A phenylalanine lies at the heart of this site, flanked by leucines and touched by both the first and third helices of a 63-residue minibinder. It belongs to the target, an ArnR1-like winged helix-turn-helix domain-containing protein. All structures and binding changes here are computational predictions, not laboratory observations.

Target sequence: MSSSRRKPSEIVLEILDCIVDKGEATRWDLTKILGTTWQFHHWIEDFLLKERFITERKEKNHYFYSITDLGVQFYELLKNGKLLKAFIKISGKRLRR

Starting binder: MSRKLKNAIKIARHVLRRVDSRKLERKVENFAETAKRASGEEAENALLIAGSDILAELLPAIF

Co-folded model of the target and the binder:
Amino acid sequence: MSSSRRKPSEIVLEILDCIVDKGEATRWDLTKILGTTWQFHHWIEDFLLKERFITERKEKNHYFYSITDLGVQFYELLKNGKLLKAFIKISGKRLRR
Amino acid sequence: MSRKLKNAIKIARHVLRRVDSRKLERKVENFAETAKRASGEEAENALLIAGSDILAELLPAIF
């Protein structure tokens, strides 16, 4: 089995899980999830920041990332849809009515 | 319509703005129309899953 690439929704969910869990995540926290500077630029700068799902603040030589209200709505849709889908799949035989 | 479904429509339309796909645009608008008529917990859960799936289709399309 090839090491499957995480789907875009899974990548985004991992990032947002980290930010929500910490309240504010550092650039290092997110780079560890993403693995490369290119992935960081791609997902954080070109998507999540640009769409205002997260915000960036700079304090001295460090960058911190926080979720916005819009970002929470986006996160909840991805998270809840995934959880409900897993629940229905597990219970599928019993919920055919 | 529930708040969760309203938010799902809002988010899908927001991300759709980055995507130039008539197929995905139609999917988002069909989802929105269906969600307006949703009644009952089971229907809302199915539509939240559908909304999540549409968003998962939109994400790879923005690049």
């Amino acid at each position: 089995m090839s090491s499957s690439r995480r789907k875009p929704s899974e990548i985004v969910l991992e990032i947002l899980d980290c930010i929500v869990d910490k309240g504010e995540a550092t650039r290092w926290d997110l780079t560890k999830i993403l693995g490369t500077t290119w992935q960081f630029h791609h997902w954080i700068e070109d998507f999540l920041l640009k769409e205002r799902f997260i915000t960036e603040r700079k304090e001295k030589n460090h960058y911190f990332y926080s979720i916005t209200d819009l970002g929470v709505q986006f996160y909840e849709l991805l998270k809840n849809g995934k959880l409900l889908k897993a629940f229905i799949k597990i219970s599928g035989k019993r919920l055919r009515r | 319509m529930s708040r969760k479904l309203k938010n799902a429509i809002k988010i899908a339309r927001h991300v759709l703005r980055r995507v130039d796909s008539r197929k995905l645009e139609r999917k988002v608008e069909n989802f929105a129309e269906t969600a307006k008529r949703a009644s009952g917990e089971e229907a809302e859960n199915a539509l939240l899953i559908a909304g999540s799936d549409i968003l998962a289709e939109l994400l790879p399309a923005i690049f």

Each variant is made from, and compared with, the best design so far, called the incumbent.

## S to L at position 52

The variant with S to L at position 52 shows greatly reduced predicted binding. The serine, on binder helix 3, rests against the target's G81, and with leucine no reliable complex emerges. Glycine lets helices approach closely, so there is probably no room for leucine. The serine stays.

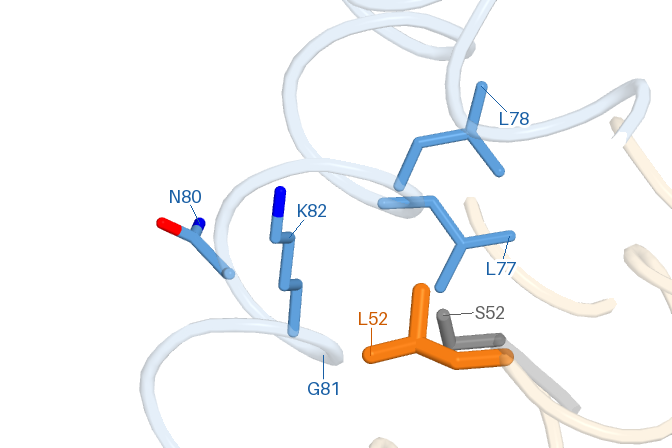
S to L at position 52, laid onto the earlier pose, with the old side chain gray, the new one orange, and target residues including L77, L78 and G81 blue. Here and below, any dashes link polar atoms that lie close in one sampled model; the text counts only contacts that most of the models share.

## L to Y at position 59

L to Y at position 59 yields a much looser binder in the model. The leucine nestles among the target's P8, S9, F47 and F74, whereas the tyrosine variant cannot be placed with confidence. A large ring with a polar tip seems ill suited to this mostly nonpolar pocket, and leucine is kept.

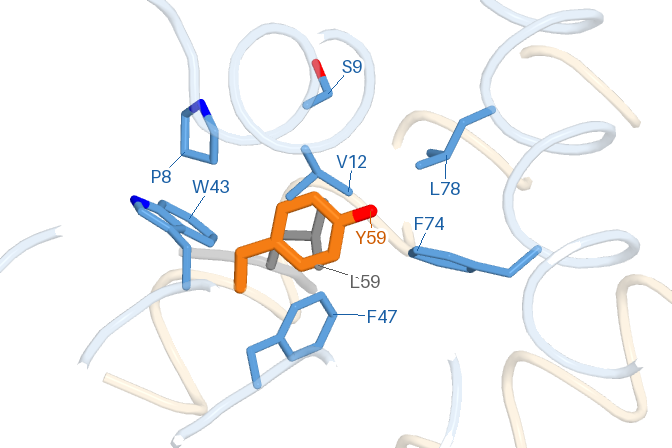
L to Y at position 59, with target P8, S9, F47 and F74.

## A to E at position 8

After A to E at position 8, the binder is predicted to hold the target far more loosely. The alanine, on helix 1, touches the target's L77; with glutamate, the binding geometry becomes uncertain. Pressing a charge against leucine likely strips away its water without offering a partner. Alanine remains.

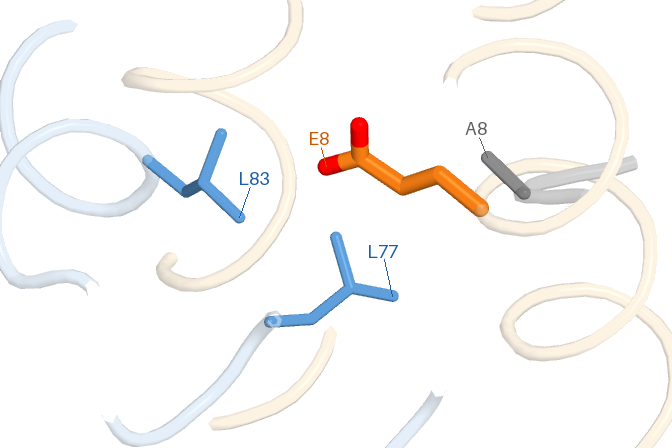
A to E at position 8, with target L77 and L83.

## T to K at position 34

Swapped into the incumbent, T to K at position 34 greatly boosts predicted binding. Neither residue, on helix 2, makes a lasting contact with the target. Elsewhere, binder S52 gains hydrogen bonds to the backbone of target L77 and L78. Lysine favors helices more than threonine does and may help the bundle settle, but no direct contact explains the gain. This variant becomes the incumbent.

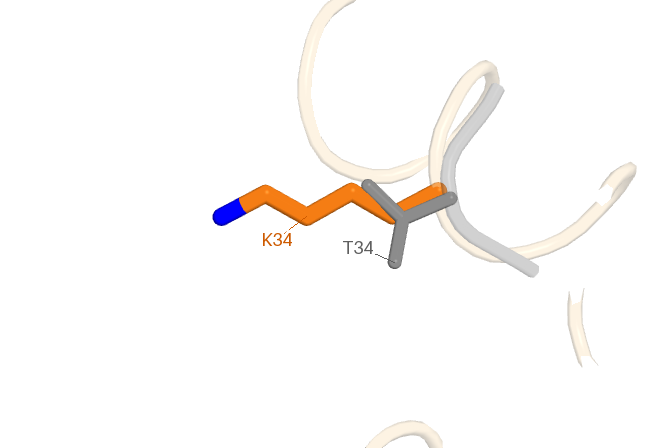
T to K at position 34, with no target residue near enough to draw.

## K to A at position 4

The prediction for K to A at position 4 is that binding improves. This spot early in helix 1 has no persistent target contact before or after, so contacts leave the result unexplained. Alanine's strong preference for helices is one possible cause. The mutation is carried forward alongside K34.

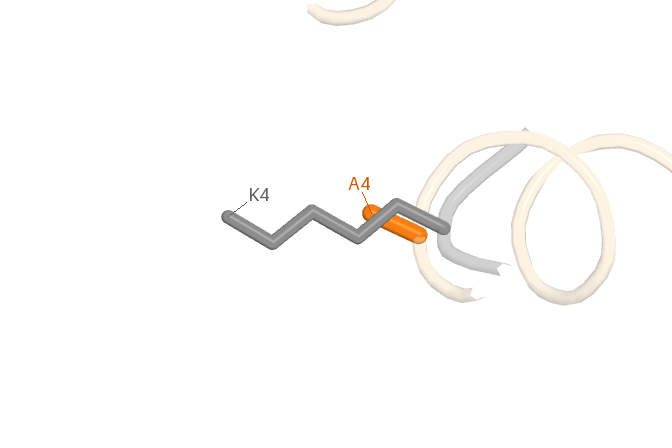
K to A at position 4, with no target residue in drawing range.

## K to R at position 23

The variant with K to R at position 23 shows essentially unchanged computed binding. Both side chains are positive, and neither engages the target steadily from helix 2, so the interface presumably feels little difference. The incumbent keeps lysine.

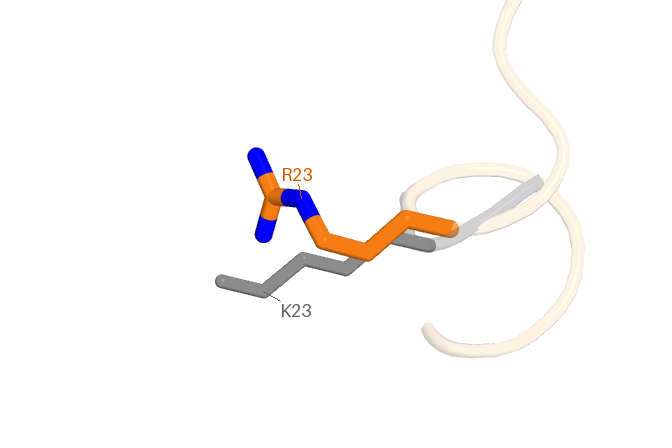
K to R at position 23, with no target residue close enough to show.

## D to Y at position 53

D to Y at position 53 is expected to yield a much looser binder. The aspartate on helix 3 forms a salt bridge with the target's K85, while the variant has no dependable bound arrangement. Losing the charge pair, adding bulk, or both could be responsible. Aspartate stays.

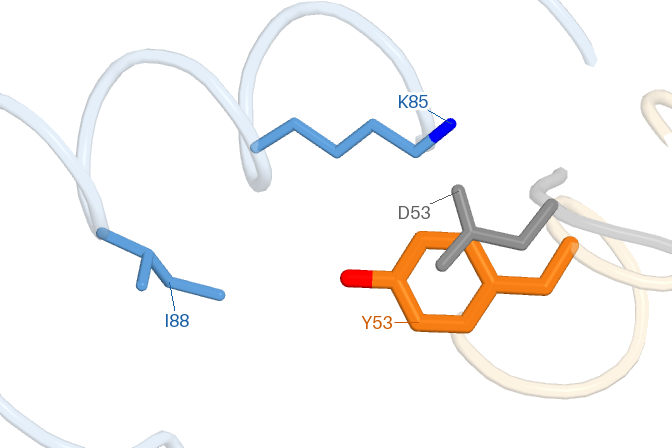
D to Y at position 53, with target K85 and I88.

## L to F at position 59

After L to F at position 59, the modelled binder holds on far more loosely than the incumbent. Phenylalanine keeps leucine's contacts with target P8, S9, F47 and F74, and also reaches L78. Helix 1, however, suffers: binder K10 loses its hydrogen bond to target Q73, and binder V15 leaves target F74. Binder R18 loses its salt bridge to target D46 and sits near the target's like-charged K50.

The ring may wedge the binder out of position. Since it lacks tyrosine's hydroxyl, size or shape looks like their shared problem. Leucine is retained.

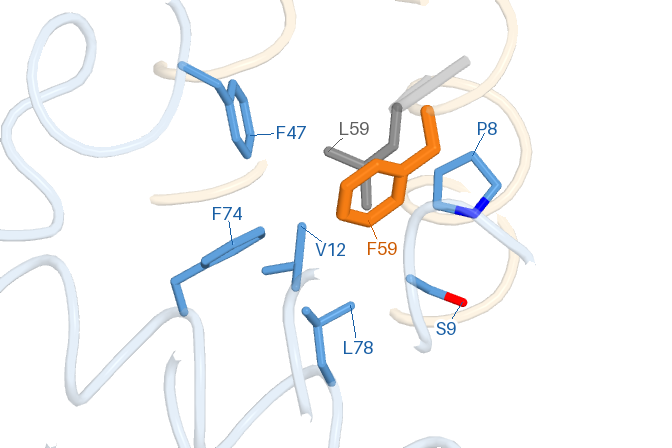
L to F at position 59, with target P8, S9, F47, F74 and L78.

## N to V at position 7

Introduced into the incumbent, N to V at position 7 severely impairs predicted binding. The asparagine on helix 1 lies against the target's Q73, and with valine the model finds no convincing placement. Valine's branched, nonpolar side chain may suit neither the helix nor the neighboring amide. The mutation is dropped.

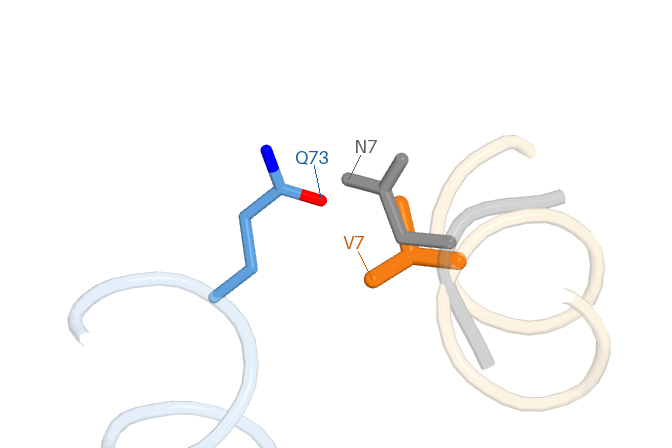
N to V at position 7, with target Q73.

## L to W at position 48

For L to W at position 48, computed binding deteriorates sharply. The leucine on helix 3 meets the target's L84, but how the tryptophan variant would sit is unclear. Both residues are hydrophobic, which suggests the larger ring simply does not fit. Leucine remains.

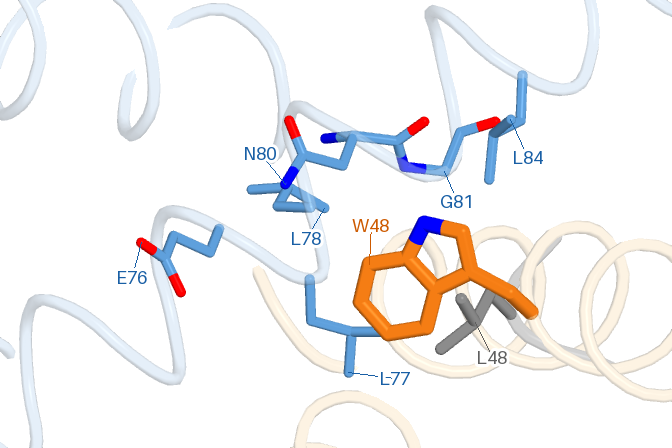
L to W at position 48, laid onto the earlier pose, with target L77, N80, G81 and L84.

## N to Y at position 7

The variant with N to Y at position 7 shows much weaker predicted binding. Tyrosine still touches target Q73, but binder K10 loses its hydrogen bond to that glutamine. Binder V15 also parts from target F74, and binder S52 loses its bond to the backbone of target L77. The ring probably displaces its neighbors; together with valine, it points to a preference for compact polar residues. Asparagine stays.

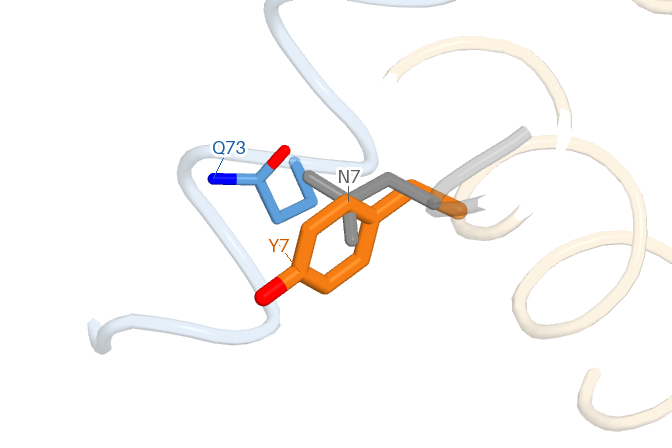
N to Y at position 7, with target Q73.

## A to L at position 12

A to L at position 12 yields a tighter binder in the prediction. Alanine makes no steady contact from this helix 1 position, whereas leucine reaches the target's L77. Binder L59 also picks up target L78, although binder H14 loses touch with target L70. The longer side chain plausibly fills spare space and buries more nonpolar surface. This is the new incumbent.

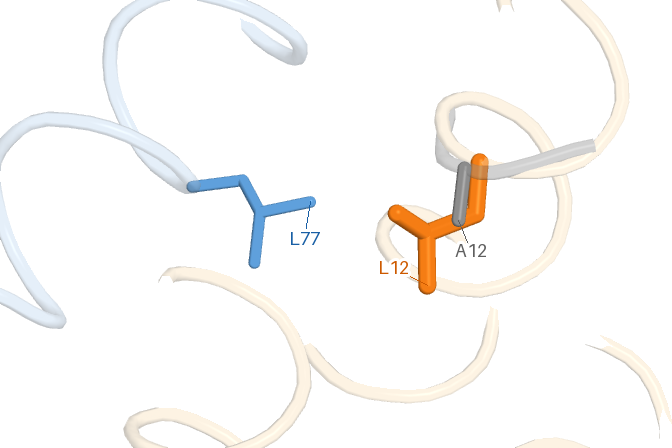
A to L at position 12, with target L77.

## L to K at position 12

After L to K at position 12, the binder is expected to grip far more loosely. Leucine's contact with target L77 gives way to a complex too uncertain to interpret. Lysine is long enough, but its charge is probably unwelcome beside that hydrophobic surface. The incumbent keeps L12.

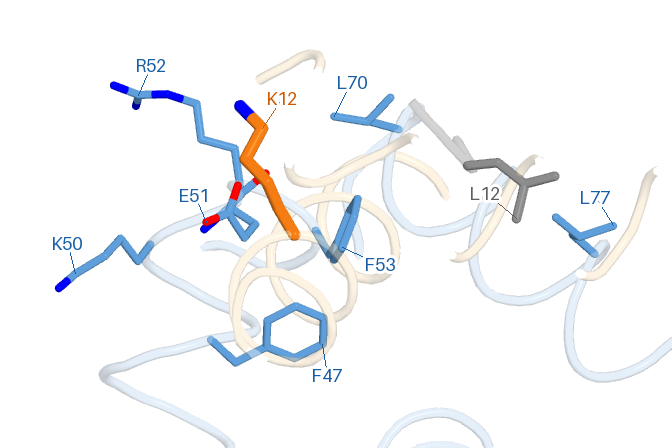
L to K at position 12, laid onto the earlier pose, with target residues including F53, L70 and L77.

## L to Y at position 59, in a new background

Swapped into the current incumbent, L to Y at position 59 again badly impairs modelled binding. Tyrosine keeps target F47 but gives up P8, S9, F74 and L78, instead touching and hydrogen bonding to target E51. Binder H14 regains target L70, yet binder K10 loses its bond to target Q73, and binder V15 loses target F53 and F74. A new hydrogen bond apparently cannot repay a vacated pocket, so leucine stays.

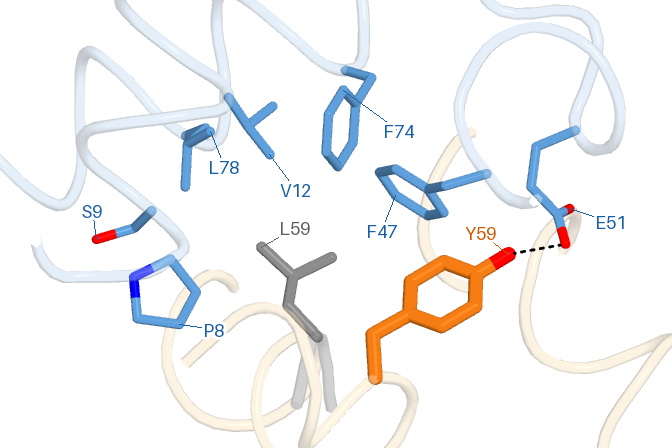
L to Y at position 59, with target P8, F47, E51, F74 and L78.

## A to Y at position 56

The takeaway for A to Y at position 56 is that predicted binding deteriorates. The alanine on helix 3 only grazes target S9 and L78; tyrosine presses on both and hydrogen bonds to the L78 backbone. Binder S52 gains packing against target L77, and binder F63 trades target D46 for F47, but binder L59 loses target P8. Shifting the end of the helix may cost more than the added contacts return. Alanine is kept.

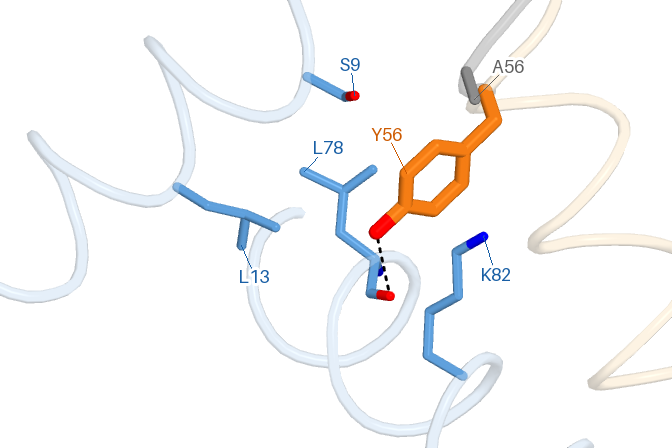
A to Y at position 56, with target S9, L13, L78 and K82.

## K to R at position 23, in a new background

With binder L12 now present, the variant with K to R at position 23 shows about the same predicted binding. Once more neither residue has a stable target contact, consistent with a position away from the interface. Lysine remains.

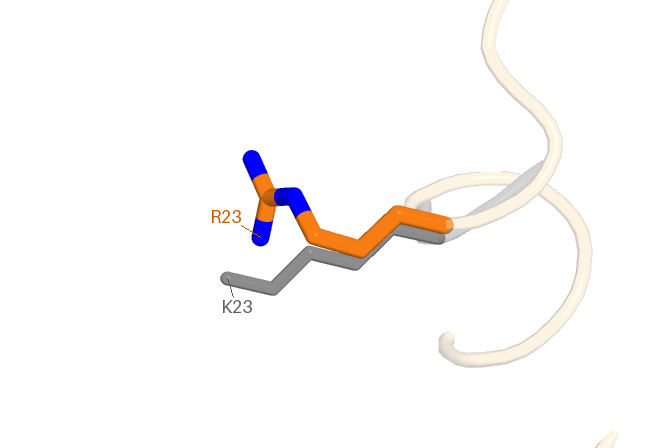
K to R at position 23, with no target residue near enough to appear.

## N to S at position 7

After N to S at position 7, the modelled binder holds on about as tightly as the incumbent. Serine hydrogen bonds to target Q73, where asparagine leans against it. This supports the inference that small polar residues fit where valine and tyrosine do not. With no clear gain, asparagine stays.

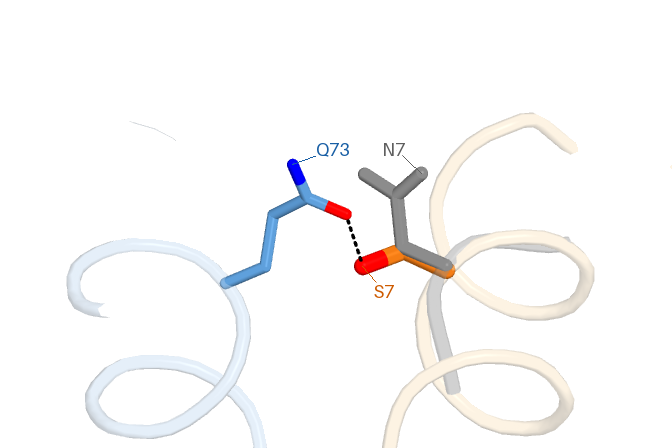
N to S at position 7, with target Q73.

## What the target wants

The best design combines K to A at position 4, A to L at position 12 and T to K at position 34. Its predicted binding is far better than the starting binder's, and its interface is modelled with confidence.

Final binder: MSRALKNAIKILRHVLRRVDSRKLERKVENFAEKAKRASGEEAENALLIAGSDILAELLPAIF

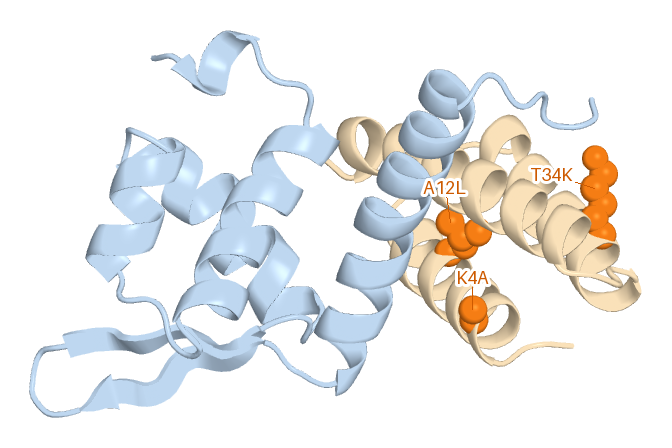
The final complex, with the target pale blue, the binder pale orange, and side chains that differ from the start as orange spheres.

The predictions favor a hydrophobic center. Binder A8, I11, L12, V15 and L55 cover the patch around target F74 and L77, while binder L59, best as leucine, fills the pocket beside target P8 and F47. Binder L48 and I49 meet target L84, and binder F63 lies against target H42 and W43.

Around that center they favor matched polar partners: binder K10 with target Q73, binder H14 and R18 with target E51, R18 also with target D46, and binder D53 with target K85. Compact residues do best at binder positions 7, 52 and 56, with polar ones at 7 and 52. Binder A4 and K34 appear to help indirectly.

The predictions argue against charge at binder positions 8 and 12, valine at 7, leucine at 52, and aromatic replacements at 7, 48, 53, 56 and 59. Extra nonpolar bulk is favored where there seems to be room, as at position 12.